# Designing a minibinder against a bacterial response regulator

This site asks a binder to cover hydrophobic and aromatic side chains while also satisfying the polar groups scattered among them. Covering an oily surface is generally favorable, but burying a hydrogen-bonding group without a partner has a cost. The target is a bacterial response regulator, or possibly one domain of it. Every structure and binding outcome here is computed, and none comes from measurement.

Target sequence: MHDRRHVTLLYAEDNPDHAQLVVRCLRKHCGDDAVIRLVNDGQAALDYLLRRGEYRDPRNSPRPRVVLLDLRLPKRDGLDVLRTVKETPSLSDIPVVVLTSSEAPGDVVEAYESHANSFLVKPVAFEQFSRMMKNLCSYWLCWNCAADNGGSRTA

Starting design: GAGEVSKEFLKEVLEENEEAKKIVKKLLKKAIKNNSKNIDFDEEQRDAMAAMFANPLYILLKPVVDPDEIDLDSLEELARELIDEVMDEQ

Modelled complex:
């Protein structure tokens, strides 16, 4: 039981095919050290983060180390979720990485103006997708929170 | 064709397009600010930020560069150079 922690990634995505692919890639690269919590709309993402409704019990809503967020979500869109997280003092330190199909420069601008930590476009090719998920795991789940691991990467 | 686009070519395109350059630099400064609690700005962190900024840089360059010829490694190199420029302006 020494030094082992489960790190939570909250993933908000309404497209089940995209969700399945992303979850598979994250599990491949993050292994057993990460618990992926999937929500399918923006209201569920906010309920999780604010611990409301079915997420009232913290055992069902562990604080995420990072939020992976599609911009296009039903009920509450991704920019609303992003703004709420970054404007809520108890949540504003949680990194939010946008992962979206949008290639619009205006969406990139608006996300960073709303204090997104990163903006990633879902690549079409599986190899690029797998590499993107590996980098996301290393940077947001292992490297930046890996005080117990030493965090070093050798050439 | 399928050619490789060098960092120097991408930099020249950016220098010739004042509006694209302004937008890229504005967003890079914002990305640095948004990550200041998570990034310590040493050499390794600048490399990591460059890797994470390559994807938004691709989107911002698409209107002025043939997207079929944009190479991710060249984008990361350009992003790293731009980060250094922004840091040196302080």
């Amino acid at each position: 039981m020494h030094d082992r922690r489960h790190v939570t990634l909250l993933y908000a995505e309404d497209n089940p095919d995209h969700a399945q692919l992303v979850v598979r890639c994250l599990r491949k690269h993050c292994g057993d050290d990460a618990v992926i919590r999937l929500v399918n709309d923006g209201q569920a993402a906010l309920d999780y983060l604010l611990r409301r409704g079915e997420y009232r019990d913290p055992r069902n809503s562990p604080r995420p180390r990072v939020v992976l967020l599609d911009l296009r979500l039903p009920k509450r869109d991704g920019l609303d979720v992003l703004r709420t997280v970054k404007e809520t003092p108890s949540l504003s330190d949680i990194p939010v990485v946008v992962l979206t199909s949008s290639e619009a420069p205006g969406d990139v601008v608006e996300a960073y103006e709303s204090h997104a930590n990163s903006f990633l476009v879902k690549p079409v090719a599986f190899e690029q997708f797998s590499r993107m998920m590996k980098n996301l795991c290393s940077y947001w789940l292992c490297w930046n929170c890996a005080a117990d691991n030493g965090g070093s990467r050798t050439a | 064709g399928a050619g490789e686009v060098s960092k120097e070519f991408l930099k020249e395109v950016l220098e010739e397009n004042e509006e694209a350059k302004k937008i890229v630099k504005k967003l890079l400064k914002k990305a640095i600010k948004n990550n200041s609690k998570n990034i310590d700005f040493d050499e390794e962190q600048r490399d990591a930020m460059a890797a994470m900024f390559a994807n938004p840089l691709y989107i911002l360059l698409k209107p002025v560069v043939d997207p079929d010829e944009i190479d991710l490694d060249s984008l990361e190199e350009l992003a790293r150079e731009l980060i250094d420029e922004v840091m040196d302006e302080q």

Below, residues numbered above 90 belong to the target, and the rest to the 90-residue binder. Initially, binder helix 2 lies along Val109, Tyr112, Glu113, His115 and Asn117, while helix 3 reaches from Tyr139 across Leu120 and Val121 to Glu103. Each candidate is made from, and compared with, the best design so far, called the template.

## 1. N34D/Q45Y/M52L/N55H

Engineered into the starting template, N34D/Q45Y/M52L/N55H is predicted to preserve binding. In helix 2, Asp34 keeps His115 but loses hydrogen bonds to Tyr112, Ala116 and Asn117. In helix 3, Tyr45 gains a hydrogen bond to Tyr139, Leu52 still covers Leu120 and Tyr139, and His55 retains the bond to the Val121 backbone. Gains may offset losses, and the template stays.

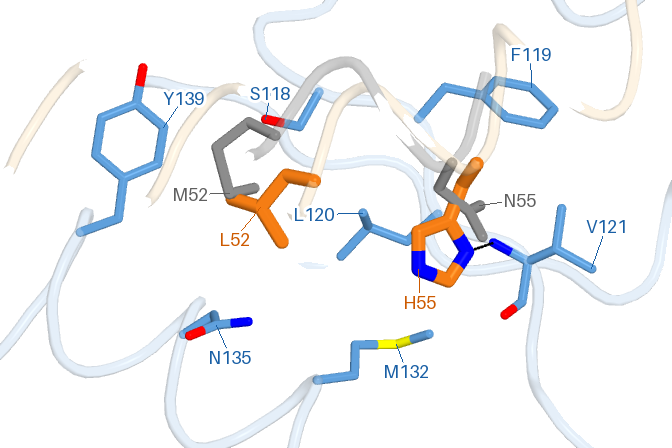
M52L and N55H near Leu120, Val121 and Tyr139, with old side chains gray, new ones orange and target residues blue. Throughout, dashed lines are the polar contacts of just the one model drawn; only those that persist from model to model count as bonds in the text.

## 2. N38R/M52Q

With N38R/M52Q in place, the binder is predicted to outbind the template. Arg38, in helix 2, rests on Pro95, which asparagine only grazed. Gln52 gives up methionine's contact with Leu120 but keeps Tyr139 and hydrogen-bonds to Ser118 and Trp140. Its amide plausibly satisfies polar groups that methionine cannot, though the two mutations share the credit. This candidate becomes the template.

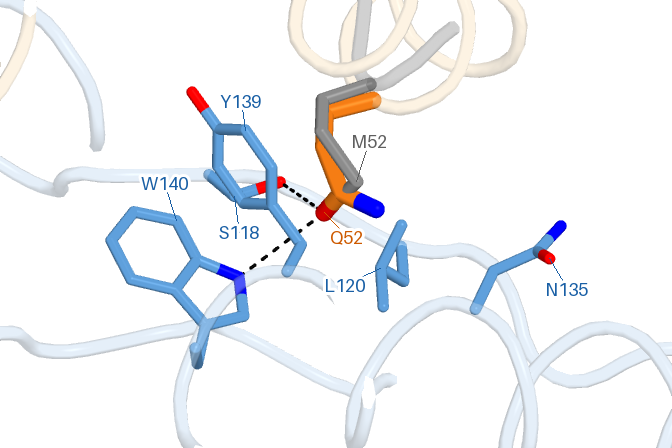
M52Q beside Ser118, Leu120, Tyr139 and Trp140.

## 3. N34L/N35T/R38H/Y58Q

Modelled binding after N34L/N35T/R38H/Y58Q deteriorates sharply. Leu34 touches His115 but cannot supply asparagine's side-chain hydrogen bonds, and Thr35, next along helix 2, loses Asn117. His38 trades Pro95 for Ala147, while Gln58 in helix 3 gives up a marginal contact with Glu103. Gln52 also loses its bond to Trp140. The combined loss of polar partners is a likely cause, and the template is kept.

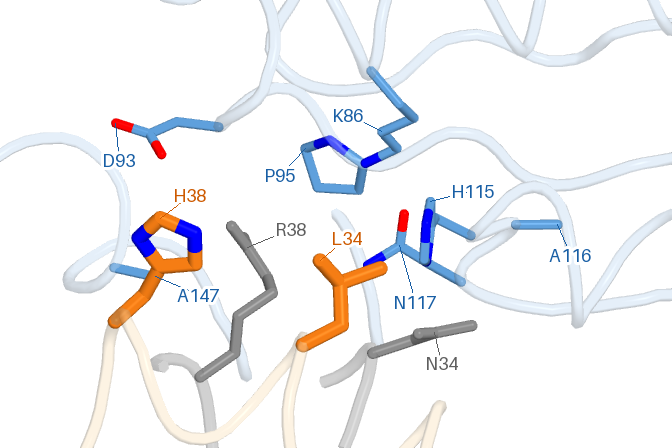
N34L and R38H near Pro95, His115, Asn117 and Ala147.

## 4. K30F/N35E

Due to K30F/N35E, the predicted interaction is severely undermined. Phe30, in helix 2, lies against Tyr112 and Glu113 as lysine did. Glu35 still hydrogen-bonds to Asn117 and now touches Trp140, but loses the bond to the Asn117 backbone. Asn34's backbone bond to Asn117 also disappears. These modest changes do not clearly explain so large a drop, and neither mutation is adopted.

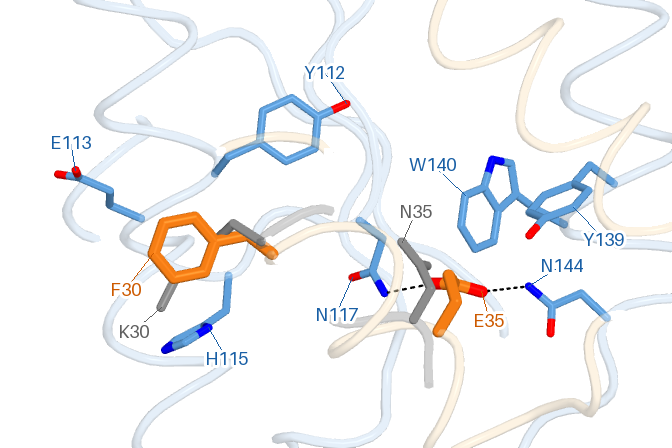
K30F and N35E with Tyr112, Glu113, Asn117 and Trp140.

## 5. A31I/K37N/Q45T/Q52V

Introduced into the template, A31I/K37N/Q45T/Q52V is expected to loosen binding greatly. Ile31 in helix 2 still meets Tyr112, Thr45 still meets Trp143, and position 37 remains out of contact. Val52, short and nonpolar, loses the bonds to Ser118 and Trp140, making it a natural suspect. Asn34 also loses the Tyr112 backbone, perhaps displaced by the bulkier Ile31. The template stands.

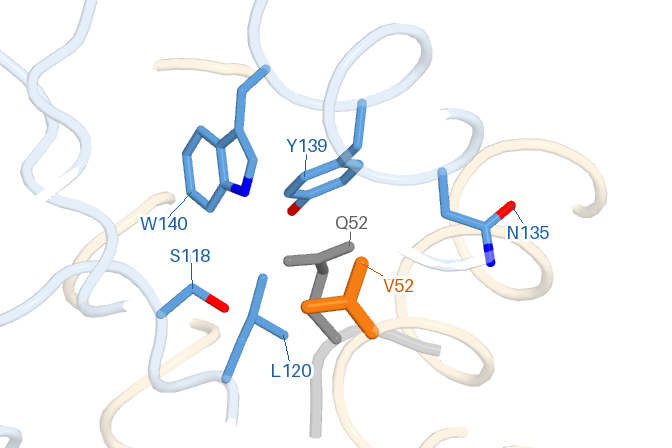
Q52V near Ser118, Tyr139 and Trp140.

## 6. N35Q/F53I

With N35Q/F53I in place, the binder is predicted to fall far short of the template. The longer Gln35 leaves Asn117 to hydrogen-bond with Tyr139 and lean on Trp140. Leu27 loses Val109, and Arg38 loses Pro95, so helix 2 may be less well seated. Position 53, in helix 3, only brushes Tyr112 either way, though replacing its ring could affect the binder's own packing. Both mutations are dropped.

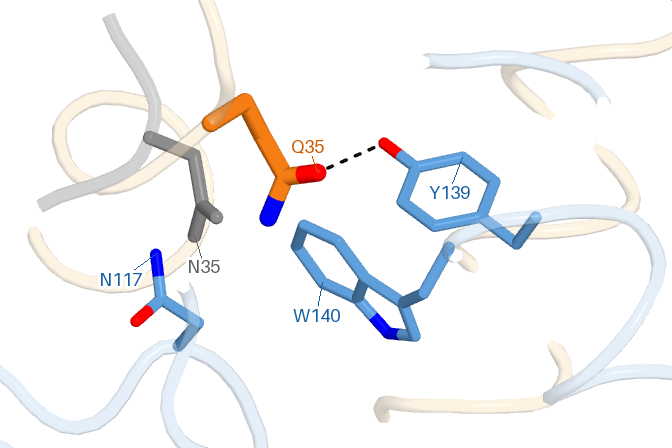
N35Q among Asn117, Tyr139 and Trp140.

## 7. N35T/R38V/Y58R/I59V

Computed binding after N35T/R38V/Y58R/I59V weakens. Thr35 exchanges Asn117 for Tyr139, Val38 loses Pro95, and Arg58 remains marginal beside Glu103. In helix 3, Val59 keeps Glu103, Pro105 and Val108 but no longer reaches Phe119 or Val121, suggesting that isoleucine's extra carbon helps fill this hydrophobic patch. Several contacts with Tyr112 vanish too, and the template is unchanged.

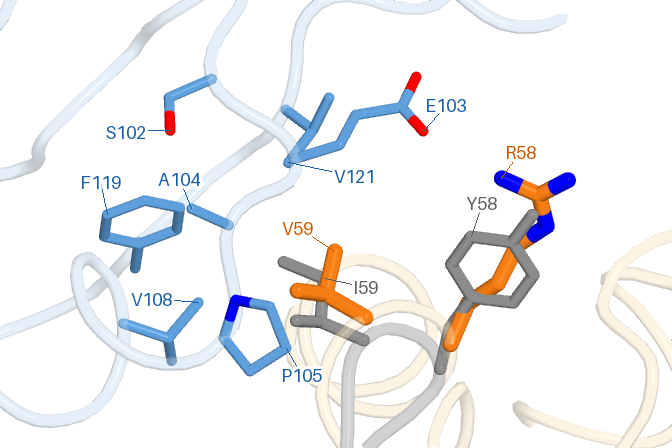
I59V and Y58R near Glu103, Pro105, Val108, Phe119 and Val121.

## 8. R38V/A48F/Q52V/P56D

Due to R38V/A48F/Q52V/P56D, the modelled interaction is undermined. Val38 moves from Pro95 to Trp140. In helix 3, Phe48 extends alanine's contact with Tyr139 to Asn135 and Trp143, and Asp56 adds a hydrogen bond to Tyr112. Val52 covers Leu120 but forfeits the bonds to Ser118 and Trp140. The added contacts apparently fail to repay the losses, so the template remains.

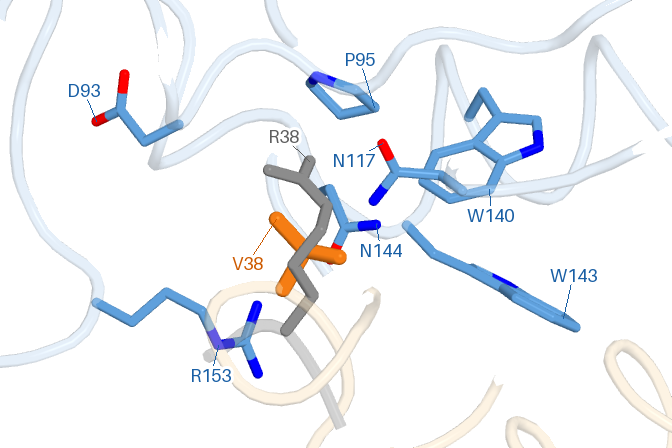
R38V near Pro95 and Trp140.

## 9. N34D/Q52E/F53T/N55D

Built into the template, N34D/Q52E/F53T/N55D is predicted to loosen binding drastically. Glu52 retains its bonds to Ser118 and Trp140, and Asp55 its bond to the Val121 backbone. However, Asp34 holds only Asn117, Thr53 makes no lasting contact, and the binder shifts, losing Leu27 on Val109 and Ala31 on Tyr112. Stripping water from three new carboxylates may be costly. Nothing is carried forward.

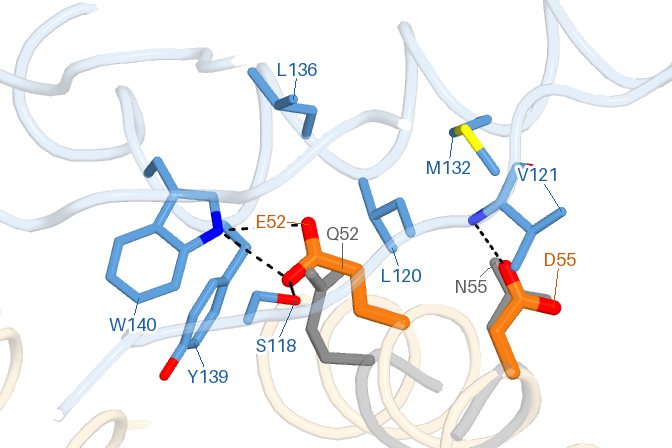
Q52E and N55D beside Ser118, Leu120, Val121 and Trp140.

## 10. I23L/L27V/N35E/M49L

With I23L/L27V/N35E/M49L in place, the binder is predicted to outperform the template. In helix 2, Leu23 reaches Val109 where isoleucine had no stable contact, and the smaller Val27 keeps Val109 and Tyr112. Glu35 both bonds to and lies against Asn117. Leu49, in helix 3, sheds a faint contact with Tyr139. Arg38 leaves Pro95 to hydrogen-bond with Tyr139, and Leu60 gains Pro105.

Better hydrophobic coverage may explain the gain. N35E also appeared in candidate 4, so its value seems to depend on its neighbors. All four mutations enter the new template.

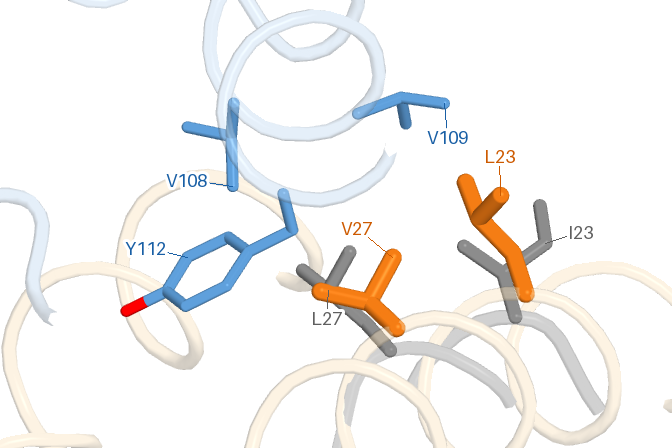
I23L and L27V beside Val109 and Tyr112.

## 11. R38H/I39M/L60I/P63I

Predicted binding after R38H/I39M/L60I/P63I deteriorates steeply. The shorter His38 loses arginine's bond to Tyr139 and its contact with Trp140. Ile60, branched closer to the backbone of helix 3, loses Pro105 and Val108. In the loops, Met39 gains Tyr139 and Ile63 gains Pro105, apparently without compensating. The template is retained.

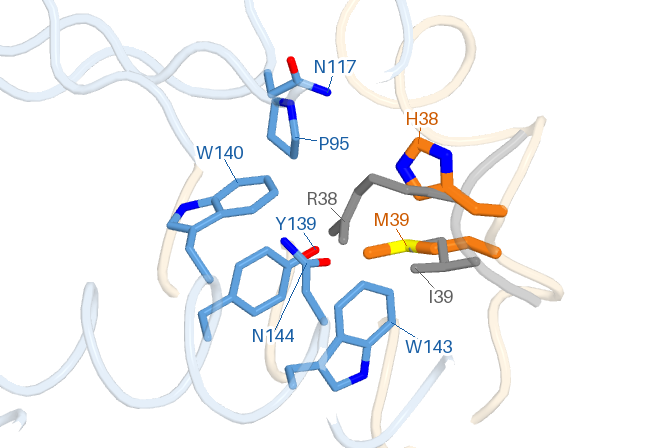
R38H and I39M near Tyr139 and Trp140.

## 12. E44R/A51I/L60M/K62A

Due to E44R/A51I/L60M/K62A, all in helix 3, the computed interaction is badly undermined. Position 44 remains out of contact, and Ile51 only skims Asn135. Met60 loses Pro105 and most of its contact with Val108, while Ala62 abolishes the salt bridge to Glu103. This end of the helix probably loses its anchorage, and Asn34's bonds to Tyr112 and His115 also disappear. The template stays.

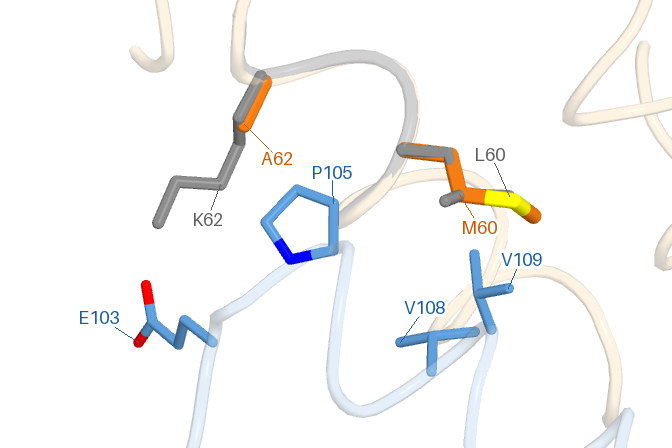
L60M and K62A near Glu103, Pro105 and Val108.

## 13. K30F/N34A

Engineered into the template, K30F/N34A is expected to leave binding about the same. Phe30 keeps Tyr112 and Glu113. Ala34 gives up the bonds to Tyr112, His115 and Ala116 and simply touches Asn117. Glu35 replaces Arg38 as Tyr139's hydrogen-bond partner, and the Gln52 backbone gains a bond to Ser118. Asn34's network thus looks dispensable in this setting, but the candidate does not displace the template.

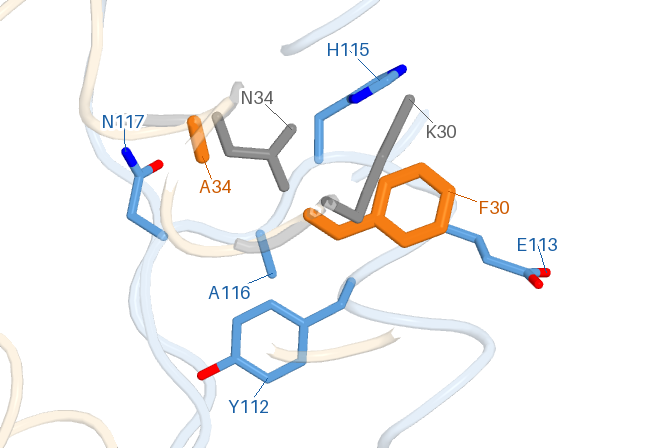
K30F and N34A beside Tyr112, Glu113, His115 and Asn117.

## 14. E35Y/E44A/Q52M/K62E

With E35Y/E44A/Q52M/K62E in place, the binder is predicted to underperform the template by a wide margin. Tyr35 leaves Asn117 for Trp140, and Ala44, like glutamate, makes no steady contact. Met52 touches Leu120 and Trp140 without glutamine's hydrogen bonds. Glu62 replaces a salt bridge with likely repulsion from Glu103, and Leu23 and Val27 both lose Val109. Any of these losses could contribute, and the template is kept.

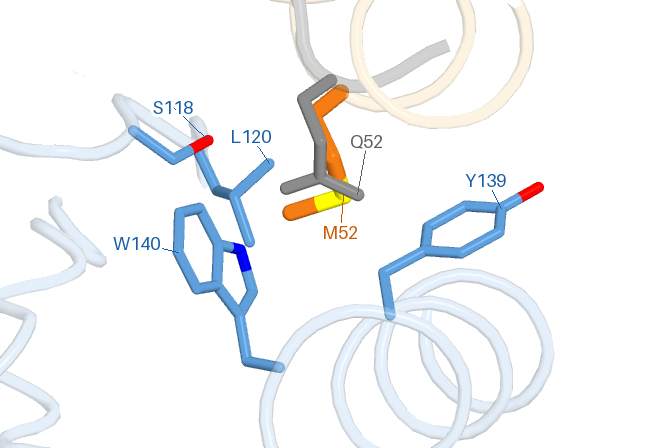
Q52M with Ser118, Leu120 and Trp140.

## 15. K30F/Q45A

Modelled binding after K30F/Q45A declines. Phe30 again keeps Tyr112 and Glu113, and Ala45 replaces a glutamine that was only marginally involved. Away from both mutations, Gln52 loses Trp140, and Glu35 takes over Arg38's bond to Tyr139. The loss at Trp140 may matter, but the mutated residues' own contacts offer little explanation. The template remains.

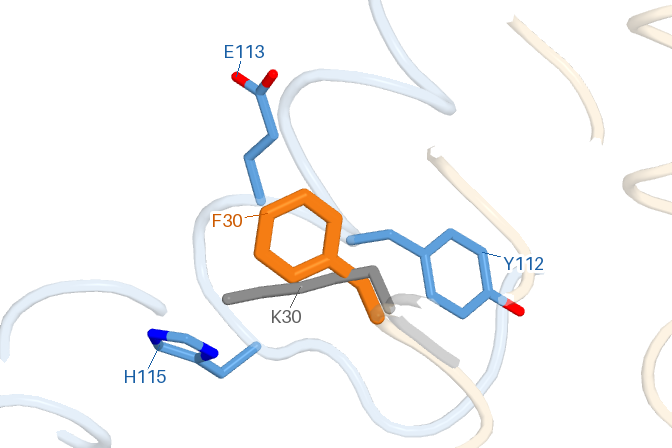
K30F beside Tyr112, Glu113 and His115.

## What the predictions favor

The best design is candidate 10, carrying I23L/L27V/N35E/N38R/M49L/M52Q. It is predicted to bind far better than the starting design, and its interface is modelled with confidence.

Final design: GAGEVSKEFLKEVLEENEEAKKLVKKVLKKAIKNESKRIDFDEEQRDALAAQFANPLYILLKPVVDPDEIDLDSLEELARELIDEVMDEQ

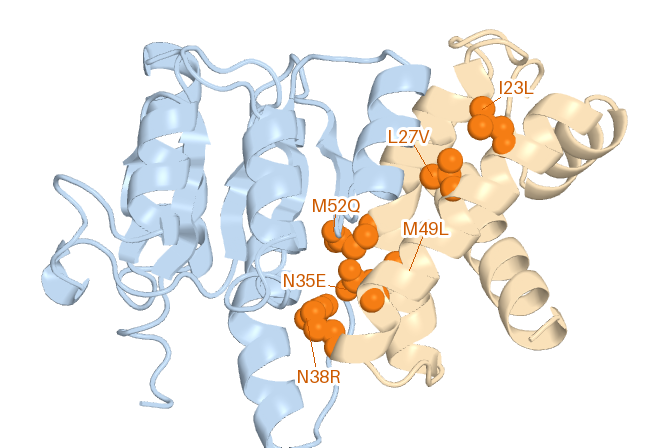
The final complex, with the target pale blue, the binder pale orange and side chains that differ from the start as orange spheres.

No candidate isolates a single mutation, so these preferences are inferences. The predictions favor well-fitted aliphatic side chains on the hydrophobic patches: Leu23 and Val27 over Val109, Ala31 against Tyr112, Ile59 reaching Phe119 and Val121, and Leu60 on Pro105 and Val108. Lysines at 26 and 62 complement Glu113 and Glu103.

Between these patches and the aromatic residues Tyr139 and Trp140, the models favor polar side chains with the right reach: neutral Gln52 for Ser118 and Trp140, Asn55 for the Val121 backbone, long Arg38 for Tyr139, and asparagine or, in the right setting, glutamate at 35 for Asn117. Position 34 can be less demanding than its hydrogen bonds suggest.

Combinations to avoid are those that pull position 35 off Asn117, shorten 38, 52 or 59, reshape Leu60, remove the positive charge at 62, or bring several new acids into the interface. Extra bulk on Tyr139 never comes with a predicted gain unless the polar contacts around it improve too.